Side-chain replacements in an antibody Fv against acylphosphatase

An arginine on a strand of the target, an acylphosphatase from the PVC group, lay at the heart of this site, met by both chains of the starting Fv.

Target: MEQREIFFSGMVQGVGFRYTTQRIAARYQVTGYVENLPDGRVHLVVEGDPQEIDRFVSEIYQHLGGFIRSADVNRGPATQKFQRFSIRYGGT

Starting design: VH: EVQLLESGGGLVQPGGSLRLSCAASGFTFSDDYMSWVRQAPGKGLEWVSSITNDGDNTYYADSVKGRFTISRDNSKNTLYLQMNSLRAEDTAVYYCAREGLSGDGNEIAGDVWGQGTTVTVSS VL: QAVLTQPASLSASPGASASLTCTLRSGISLSIKFIYWYQQKPGSPPQYLLRYLSDSNKQQGSGVPSRFSGSKDASANAGILLISGLQSEDEADYYCMIFQSNRGVFGGGTKLTVL

The predicted pose of the binder on its target:
């Protein structure tokens, strides 16, 4: 079980990015959240099997890759704090 | 036809200021991120600054942060670079570039570069 | 701090292939980053060649021949520009670029000589 933290930069807010990411997540065995940041980035925290996370992220790029300028990735052990994948509104 | 045309280069003393302009045509300027890239004589490419399509966010290389300001006027299809406190190491050809990230997300236009304008910082 | 490393020079014969590498320092993964490639001939601005994320997410620049292609070597954390069927006009400087933390990072460039 891995946690992957991804910061997406680009034209990623106001285009349905969070909604689309949540819909994609429902098709994978992943938990966590996605949120908009005040600096215009989208923040994704996802936990699951590394291969499942890879497939999840690949599908994000299939649907949303045209909006993404870059992505910064951090990896670590899963916290196991999430029971589902949700949209978080805490950043703005 | 997509075109980018830089202007405003020239000879300036150390500590001086210069403002570069880049006139854009042949595409919807307000849809795209824009950047400035420079190349010192006989050297490689160095990214200088980028600006988002709406101008809300700007990004700078450490070597120019605090001295240079990128801006845009979408009503005039023009990108700017205000360069203050110029140093000899700022001597370069400055290129205007469209970053190819489309505002609609459905079409990727690819990068486009201007011909460049030369800035020489010498006493 | 993202650093892209390219060999300074490479030589190859007309009709052969050249494989130009662009290595991202360890600690920063190239796996979900677009890598951009540019060609520059003496006295001219750089020209966009292509960008590559994966075989399913890549873009060829307008008018760029299909003999130019991109790939990645995951084990080396490197992007690769392959030029097949080398022609004399392919002699140029080649640069790779990525964005990291909203900042552009260029490699140092490779001078390709076709002999």
């Amino acid at each position: 079980m891995e946690q992957r933290e991804i910061f997406f930069s680009g034209m990623v807010q106001g285009v349905g990015f969070r909604y689309t990411t949540q819909r994609i997540a429902a098709r994978y065995q992943v938990t966590g959240y996605v949120e908009n940041l005040p600096d215009g980035r989208v923040h994704l925290v996802v936990e699951g099997d590394p291969q499942e996370i890879d497939r999840f992220v690949s599908e994000i790029y299939q649907h949303l890759g045209g909006f993404i300028r870059s992505a910064d990735v951090n990896r670590g052990p899963a916290t196991q704090k999430f029971q589902r994948f949700s949209i978080r509104y805490g950043g703005t | 036809e997509v075109q980018l045309l830089e202007s405003g280069g020239g000879l300036v003393q150390p500590g001086g200021s210069l403002r570069l302009s880049c006139a854009a045509s042949g595409f919807t300027f307000s849809d795209d991120y824009m950047s400035w890239v420079r190349q010192a004589p006989g050297k490689g490419l160095e990214w200088v600054s980028s600006i988002t399509n709406d101008g809300d966010n700007t990004y700078y290389a450490d070597s120019v942060k605090g001295r240079f300001t990128i801006s845009r006027d979408n009503s005039k299809n023009t990108l700017y670079l205000q360069m203050n406190s110029l140093r000899a190491e700022d001597t370069a050809v400055y290129y205007c570039a469209r970053e190819g990230l489309s505002g609609d997300g459905n079409e990727i236009a690819g990068d486009v570069w201007g011909q460049g304008t030369t800035v020489t910082v010498s006493s | 701090q993202a650093v892209l490393t390219q060999p300074a020079s490479l030589s190859a014969s007309p009709g052969a292939s050249a494989s130009l590498t662009c290595t991202l320092r360890s600690g920063i993964s190239l796996s979900i980053k677009f890598i951009y490639w540019y060609q520059q001939k003496p006295g001219s601005p750089p020209q966009y060649l292509l960008r590559y994320l994966s075989d399913s997410n890549k873009q060829q620049g307008s008018g760029v021949p299909s003999r130019f292609s991109g790939s990645k070597d995951a084990s080396a954390n490197a992007g690769i520009l392959l030029i097949s069927g080398l022609q004399s006009e392919d002699e140029a400087d080649y640069y790779c670029m990525i964005f990291q933390s909203n900042r552009g990072v260029f490699g140092g460039g490779t001078k390709l000589t076709v002999l």

All structures and outcomes were computed, not measured, with each effect judged by comparing predicted interfaces. Numbering runs sequentially along each chain. Binder residues carry VH or VL, and unlabelled residues belong to the target.

That arginine, Arg69, formed a salt bridge with VH Glu99 and hydrogen bonds with VH Ser50 and VL Asn102. VH also covered Gly10 and Met11, while VL reached Tyr61 and Asp72.

1. VL Asn102→Tyr was strongly disfavored by the calculation relative to the starting design. The CDR-L3 asparagine had hydrogen-bonded to Ser9 and Arg69, and with tyrosine the complex could not be placed reliably. The ring was probably too large for this polar spot.

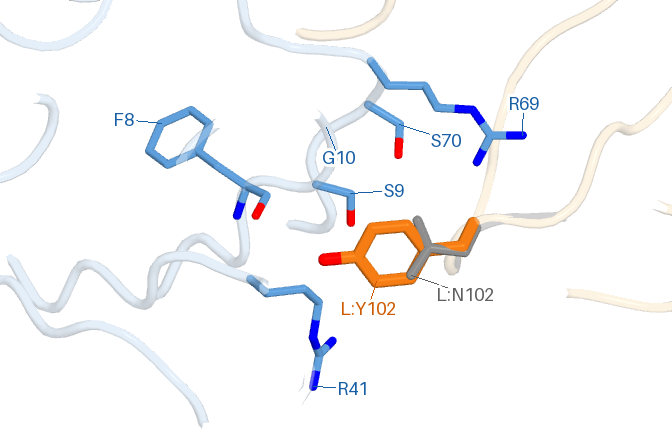
VL Asn102→Tyr near Ser9 and Arg69, overlaid on the earlier pose, with the old side chain gray, the new one orange and target residues blue. Throughout, dashed lines are the polar contacts of just the one model drawn; some don't hold up in repeat predictions, and the text doesn't count them.

2. VH Gly105→Met left predicted affinity about level and was not kept. Glycine in CDR-H3 had only grazed Gly66 and Phe67, and methionine found no lasting contact, so its hydrophobic surface apparently went unused.

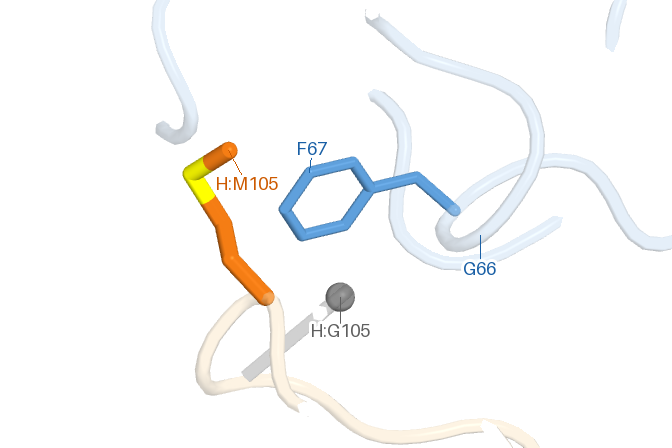
VH Gly105→Met beside Gly66 and Phe67.

3. With VH Tyr33→Phe, predicted affinity rose, making this the best design so far. The CDR-H1 ring still lay against Gly10, Met11 and Arg69, but gave up its hydrogen bond to the Gly10 backbone. Elsewhere, VH Asn57 gained bonds to the backbone of Pro38 and Asp39, while VL Asn102 lost those to Arg69. Removing the hydroxyl may have let VH settle more favorably.

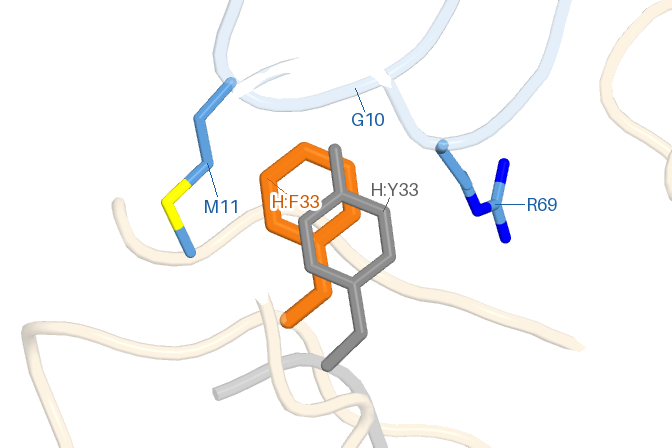
VH Tyr33→Phe with Gly10, Met11 and Arg69.

4. VH Glu99→Tyr made predicted affinity fall steeply. The CDR-H3 glutamate had paired with Arg69, and the variant gave no dependable binding geometry. Losing the countercharge was a likely cause, although the added bulk could also have mattered.

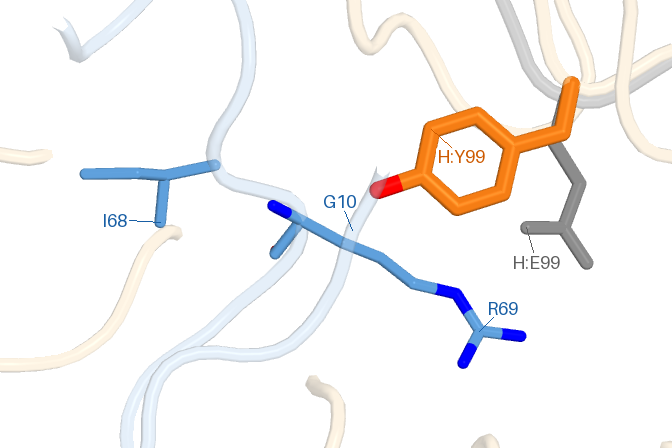
VH Glu99→Tyr on the earlier pose, near Gly10, Ile68 and Arg69.

5. VH Gly103→Leu was neither favored nor disfavored by the calculation, so glycine stayed. This CDR-H3 position exchanged a glancing touch on Phe67 for packing against Met11. Other VH residues already covered that methionine, which may explain why another contact added little.

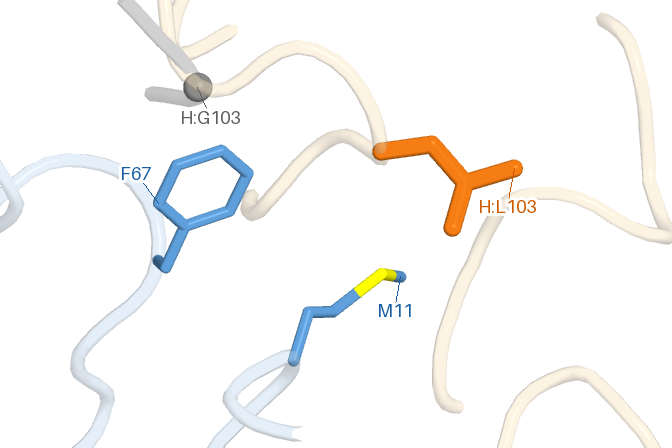
VH Gly103→Leu by Met11 and Phe67, with the old binder overlaid on the new pose.

6. After VL Lys33→His, predicted affinity decreased sharply. The CDR-L1 lysine had made a salt bridge with Asp72 and hydrogen bonds to Ser70 and the Ala71 backbone, whereas histidine merely brushed Ala71. Being shorter and mostly uncharged, it presumably supplied neither the reach nor the charge for this strand.

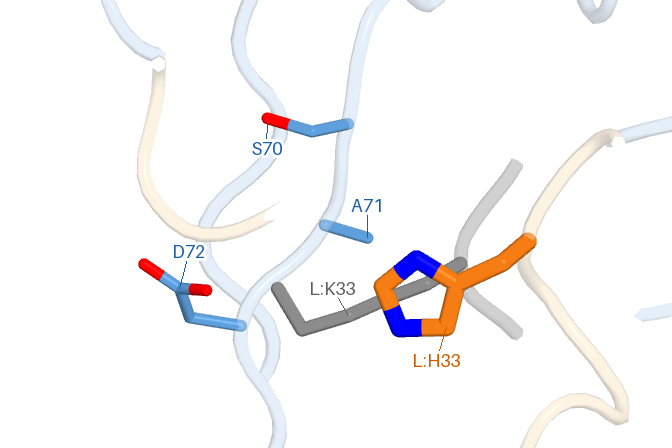
VL Lys33→His alongside Ser70, Ala71 and Asp72.

7. VH Asn57→Ala was heavily disfavored by the calculation. The CDR-H2 asparagine had rested on Asp39 and bonded to the backbone there and at Pro38. Alanine, with no polar side chain, held no stable contact, and the bond from VH Tyr59 to the Asp39 backbone vanished too. The amide seemed to anchor this edge of the interface.

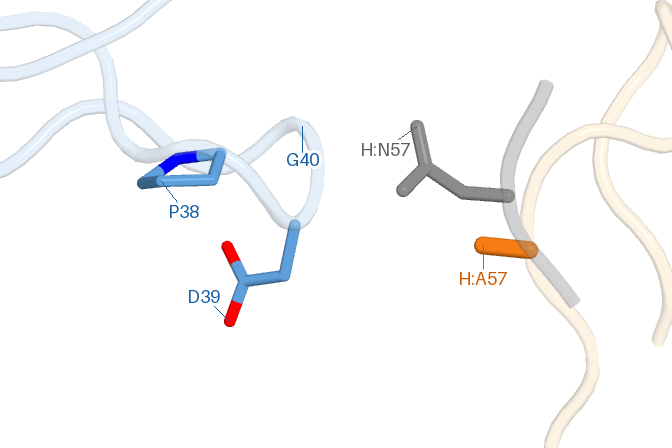
VH Asn57→Ala near Pro38, Asp39 and Gly40.

8. VH Leu101→Glu brought a large fall in predicted affinity. The CDR-H3 leucine had nestled against Met11 and Arg69, and no trustworthy complex emerged with glutamate. An acid near arginine might look attractive, but Arg69 already had a partner, and burying a charge beside Met11 was probably costly.

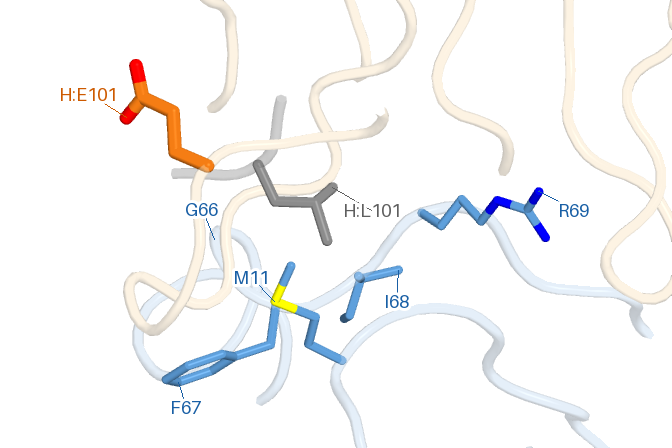
VH Leu101→Glu on the earlier pose, with Met11, Phe67 and Arg69.

9. With VH Asn57→Thr, predicted affinity decreased, though less than with alanine. The contacts with Pro38 and Asp39 disappeared again. Threonine can form hydrogen bonds, but its short, branched side chain likely could not reach as the amide had. The contacts did not clearly explain its smaller penalty.

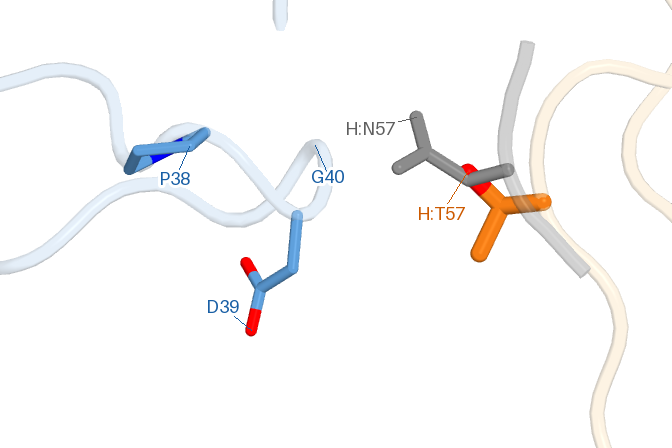
VH Asn57→Thr beside Pro38, Asp39 and Gly40.

10. On the other chain, VL Asn57→Val was favored by the calculation and joined VH Phe33 in the best design so far. In CDR-L2, a hydrogen bond to the Tyr61 backbone gave way to packing against that helix residue. Nonpolar contact with the tyrosine was apparently worth more, even though VH Leu101 slipped off Met11 and VL Ile32 off the target's Val57.

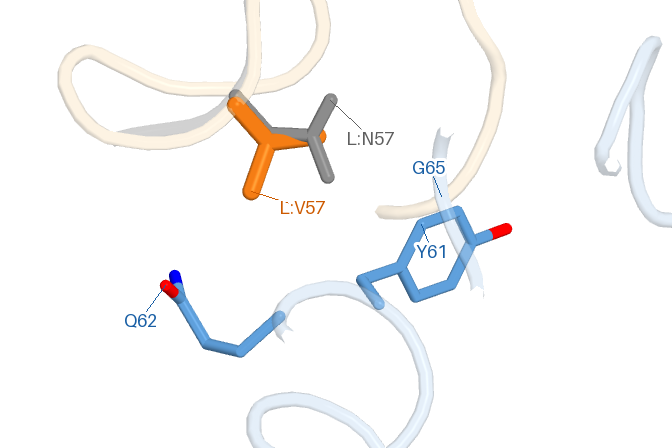
VL Asn57→Val with Tyr61, Gln62 and Gly65.

11. VH Glu107→Trp increased predicted affinity and was carried forward too. Glutamate had made no consistent contact from CDR-H3. Tryptophan lay across Gly10, Met11, Ile68 and Arg69, and its backbone bonded to that of Gly66. VH Leu101 regained Met11 as VH Phe33 and VH Asn53 left it. The broad indole plausibly suited this patch, where glycine leaves room and arginine offers a flat face. Removing an unpartnered charge may also have helped.

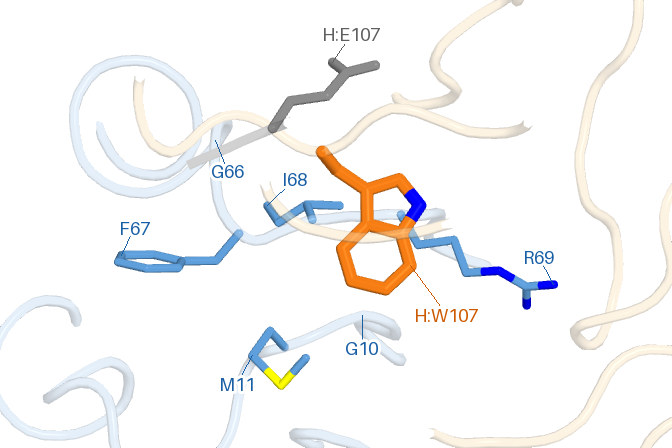
VH Glu107→Trp among Gly10, Met11, Gly66, Ile68 and Arg69, with the old binder overlaid on the new pose.

12. VL Gln100→Arg made little difference to predicted affinity and was dropped. Both residues only skimmed Asp72 from CDR-L3. No salt bridge formed, so having an opposite charge nearby was evidently not enough.

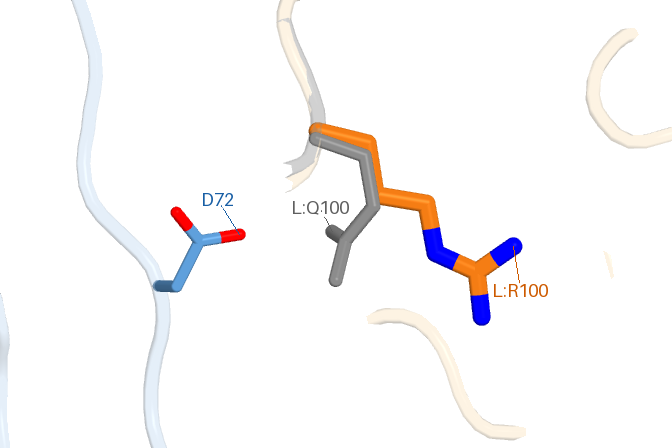
VL Gln100→Arg near Asp72.

13. With VL Arg51→Glu, predicted affinity fell. This framework arginine had hydrogen-bonded to the backbone of Gly65 and Ile68, around the end of the helix. Glutamate cannot donate such bonds to carbonyl oxygens, and it kept no firm contact. VH Asn57 also lost its hold on Asp39.

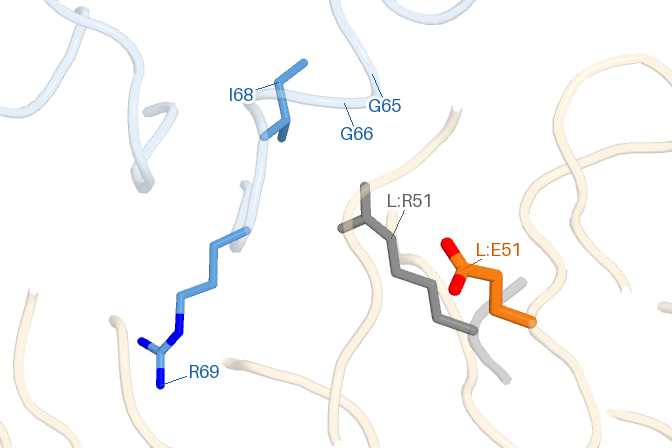
VL Arg51→Glu by Gly65, Gly66, Ile68 and Arg69.

14. VL Arg51→Leu was likewise disfavored by the calculation, so arginine remained. The same backbone bonds were lost, and leucine engaged nothing consistently. Since a neutral residue also fell short, the missing hydrogen-bond donor explained both results more plausibly than charge repulsion did.

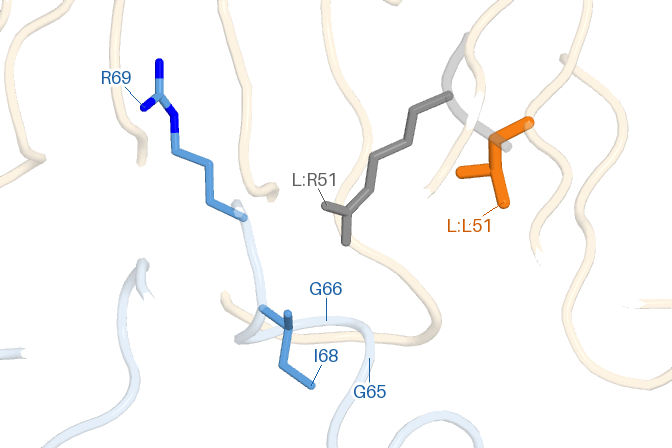
VL Arg51→Leu with Gly65, Gly66, Ile68 and Arg69.

15. After VL Gln100→Pro, predicted affinity was essentially unchanged, and glutamine was retained. Contact with Asp72 stayed marginal, while neighboring VL Phe99 traded packing on Ser70 for a hydrogen bond from its own backbone. The loop appeared to tolerate even proline's rigidity.

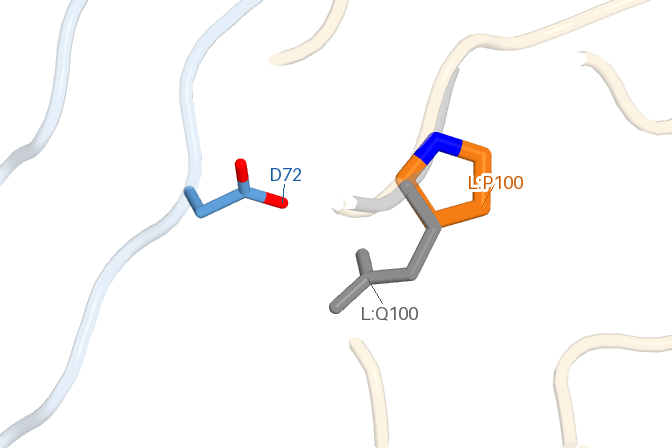
VL Gln100→Pro beside Asp72.

16. VL Ser56→Met held predicted affinity steady and was not adopted. Methionine in CDR-L2 leaned on Gln62, which serine had scarcely reached, but covering a polar residue probably offered little hydrophobic benefit.

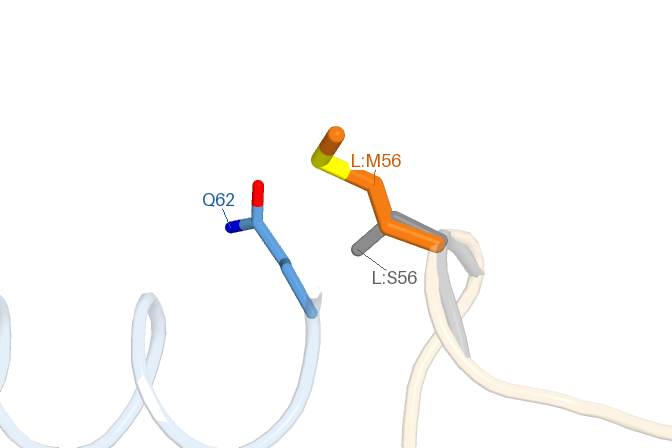
VL Ser56→Met next to Gln62.

The best design overall carried VH Tyr33→Phe + VL Asn57→Val + VH Glu107→Trp. Its interface was modelled with confidence, and the calculation strongly favored it over the start.

Final design: VH: EVQLLESGGGLVQPGGSLRLSCAASGFTFSDDFMSWVRQAPGKGLEWVSSITNDGDNTYYADSVKGRFTISRDNSKNTLYLQMNSLRAEDTAVYYCAREGLSGDGNWIAGDVWGQGTTVTVSS VL: QAVLTQPASLSASPGASASLTCTLRSGISLSIKFIYWYQQKPGSPPQYLLRYLSDSVKQQGSGVPSRFSGSKDASANAGILLISGLQSEDEADYYCMIFQSNRGVFGGGTKLTVL

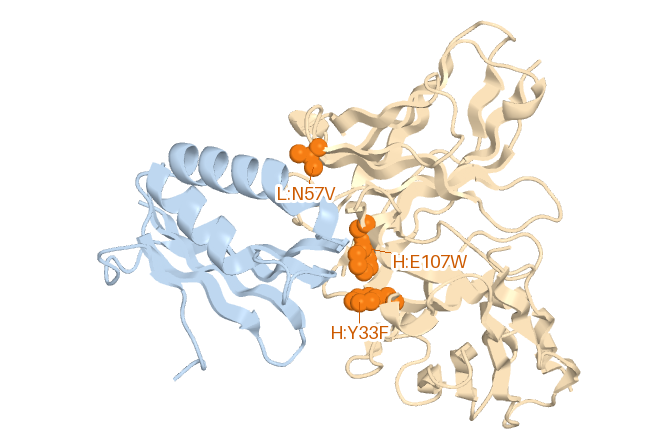
The whole final complex, with the target pale blue, the binder pale orange and side chains that differ from the start as orange spheres.

For this target, the predictions favored two charge pairs: an acid at VH 99 facing Arg69, and lysine at VL 33 facing Asp72. Around Gly10, Met11 and Arg69 they preferred hydrophobic cover from VH Phe33, VH Leu101 and VH Trp107, and beside Tyr61 a small nonpolar residue, VL Val57. They also favored hydrogen-bond donors with the reach to meet the target's backbone, namely VH Asn57 at Asp39 and VL Arg51 at Gly65 and Ile68.

The predictions argued against removing those donors, putting an acid at VH 101, or placing tyrosine at VH 99 or VL 102. They gave no clear reward for larger hydrophobic side chains at VH 103, VH 105 or VL 56, or for arginine or proline at VL 100.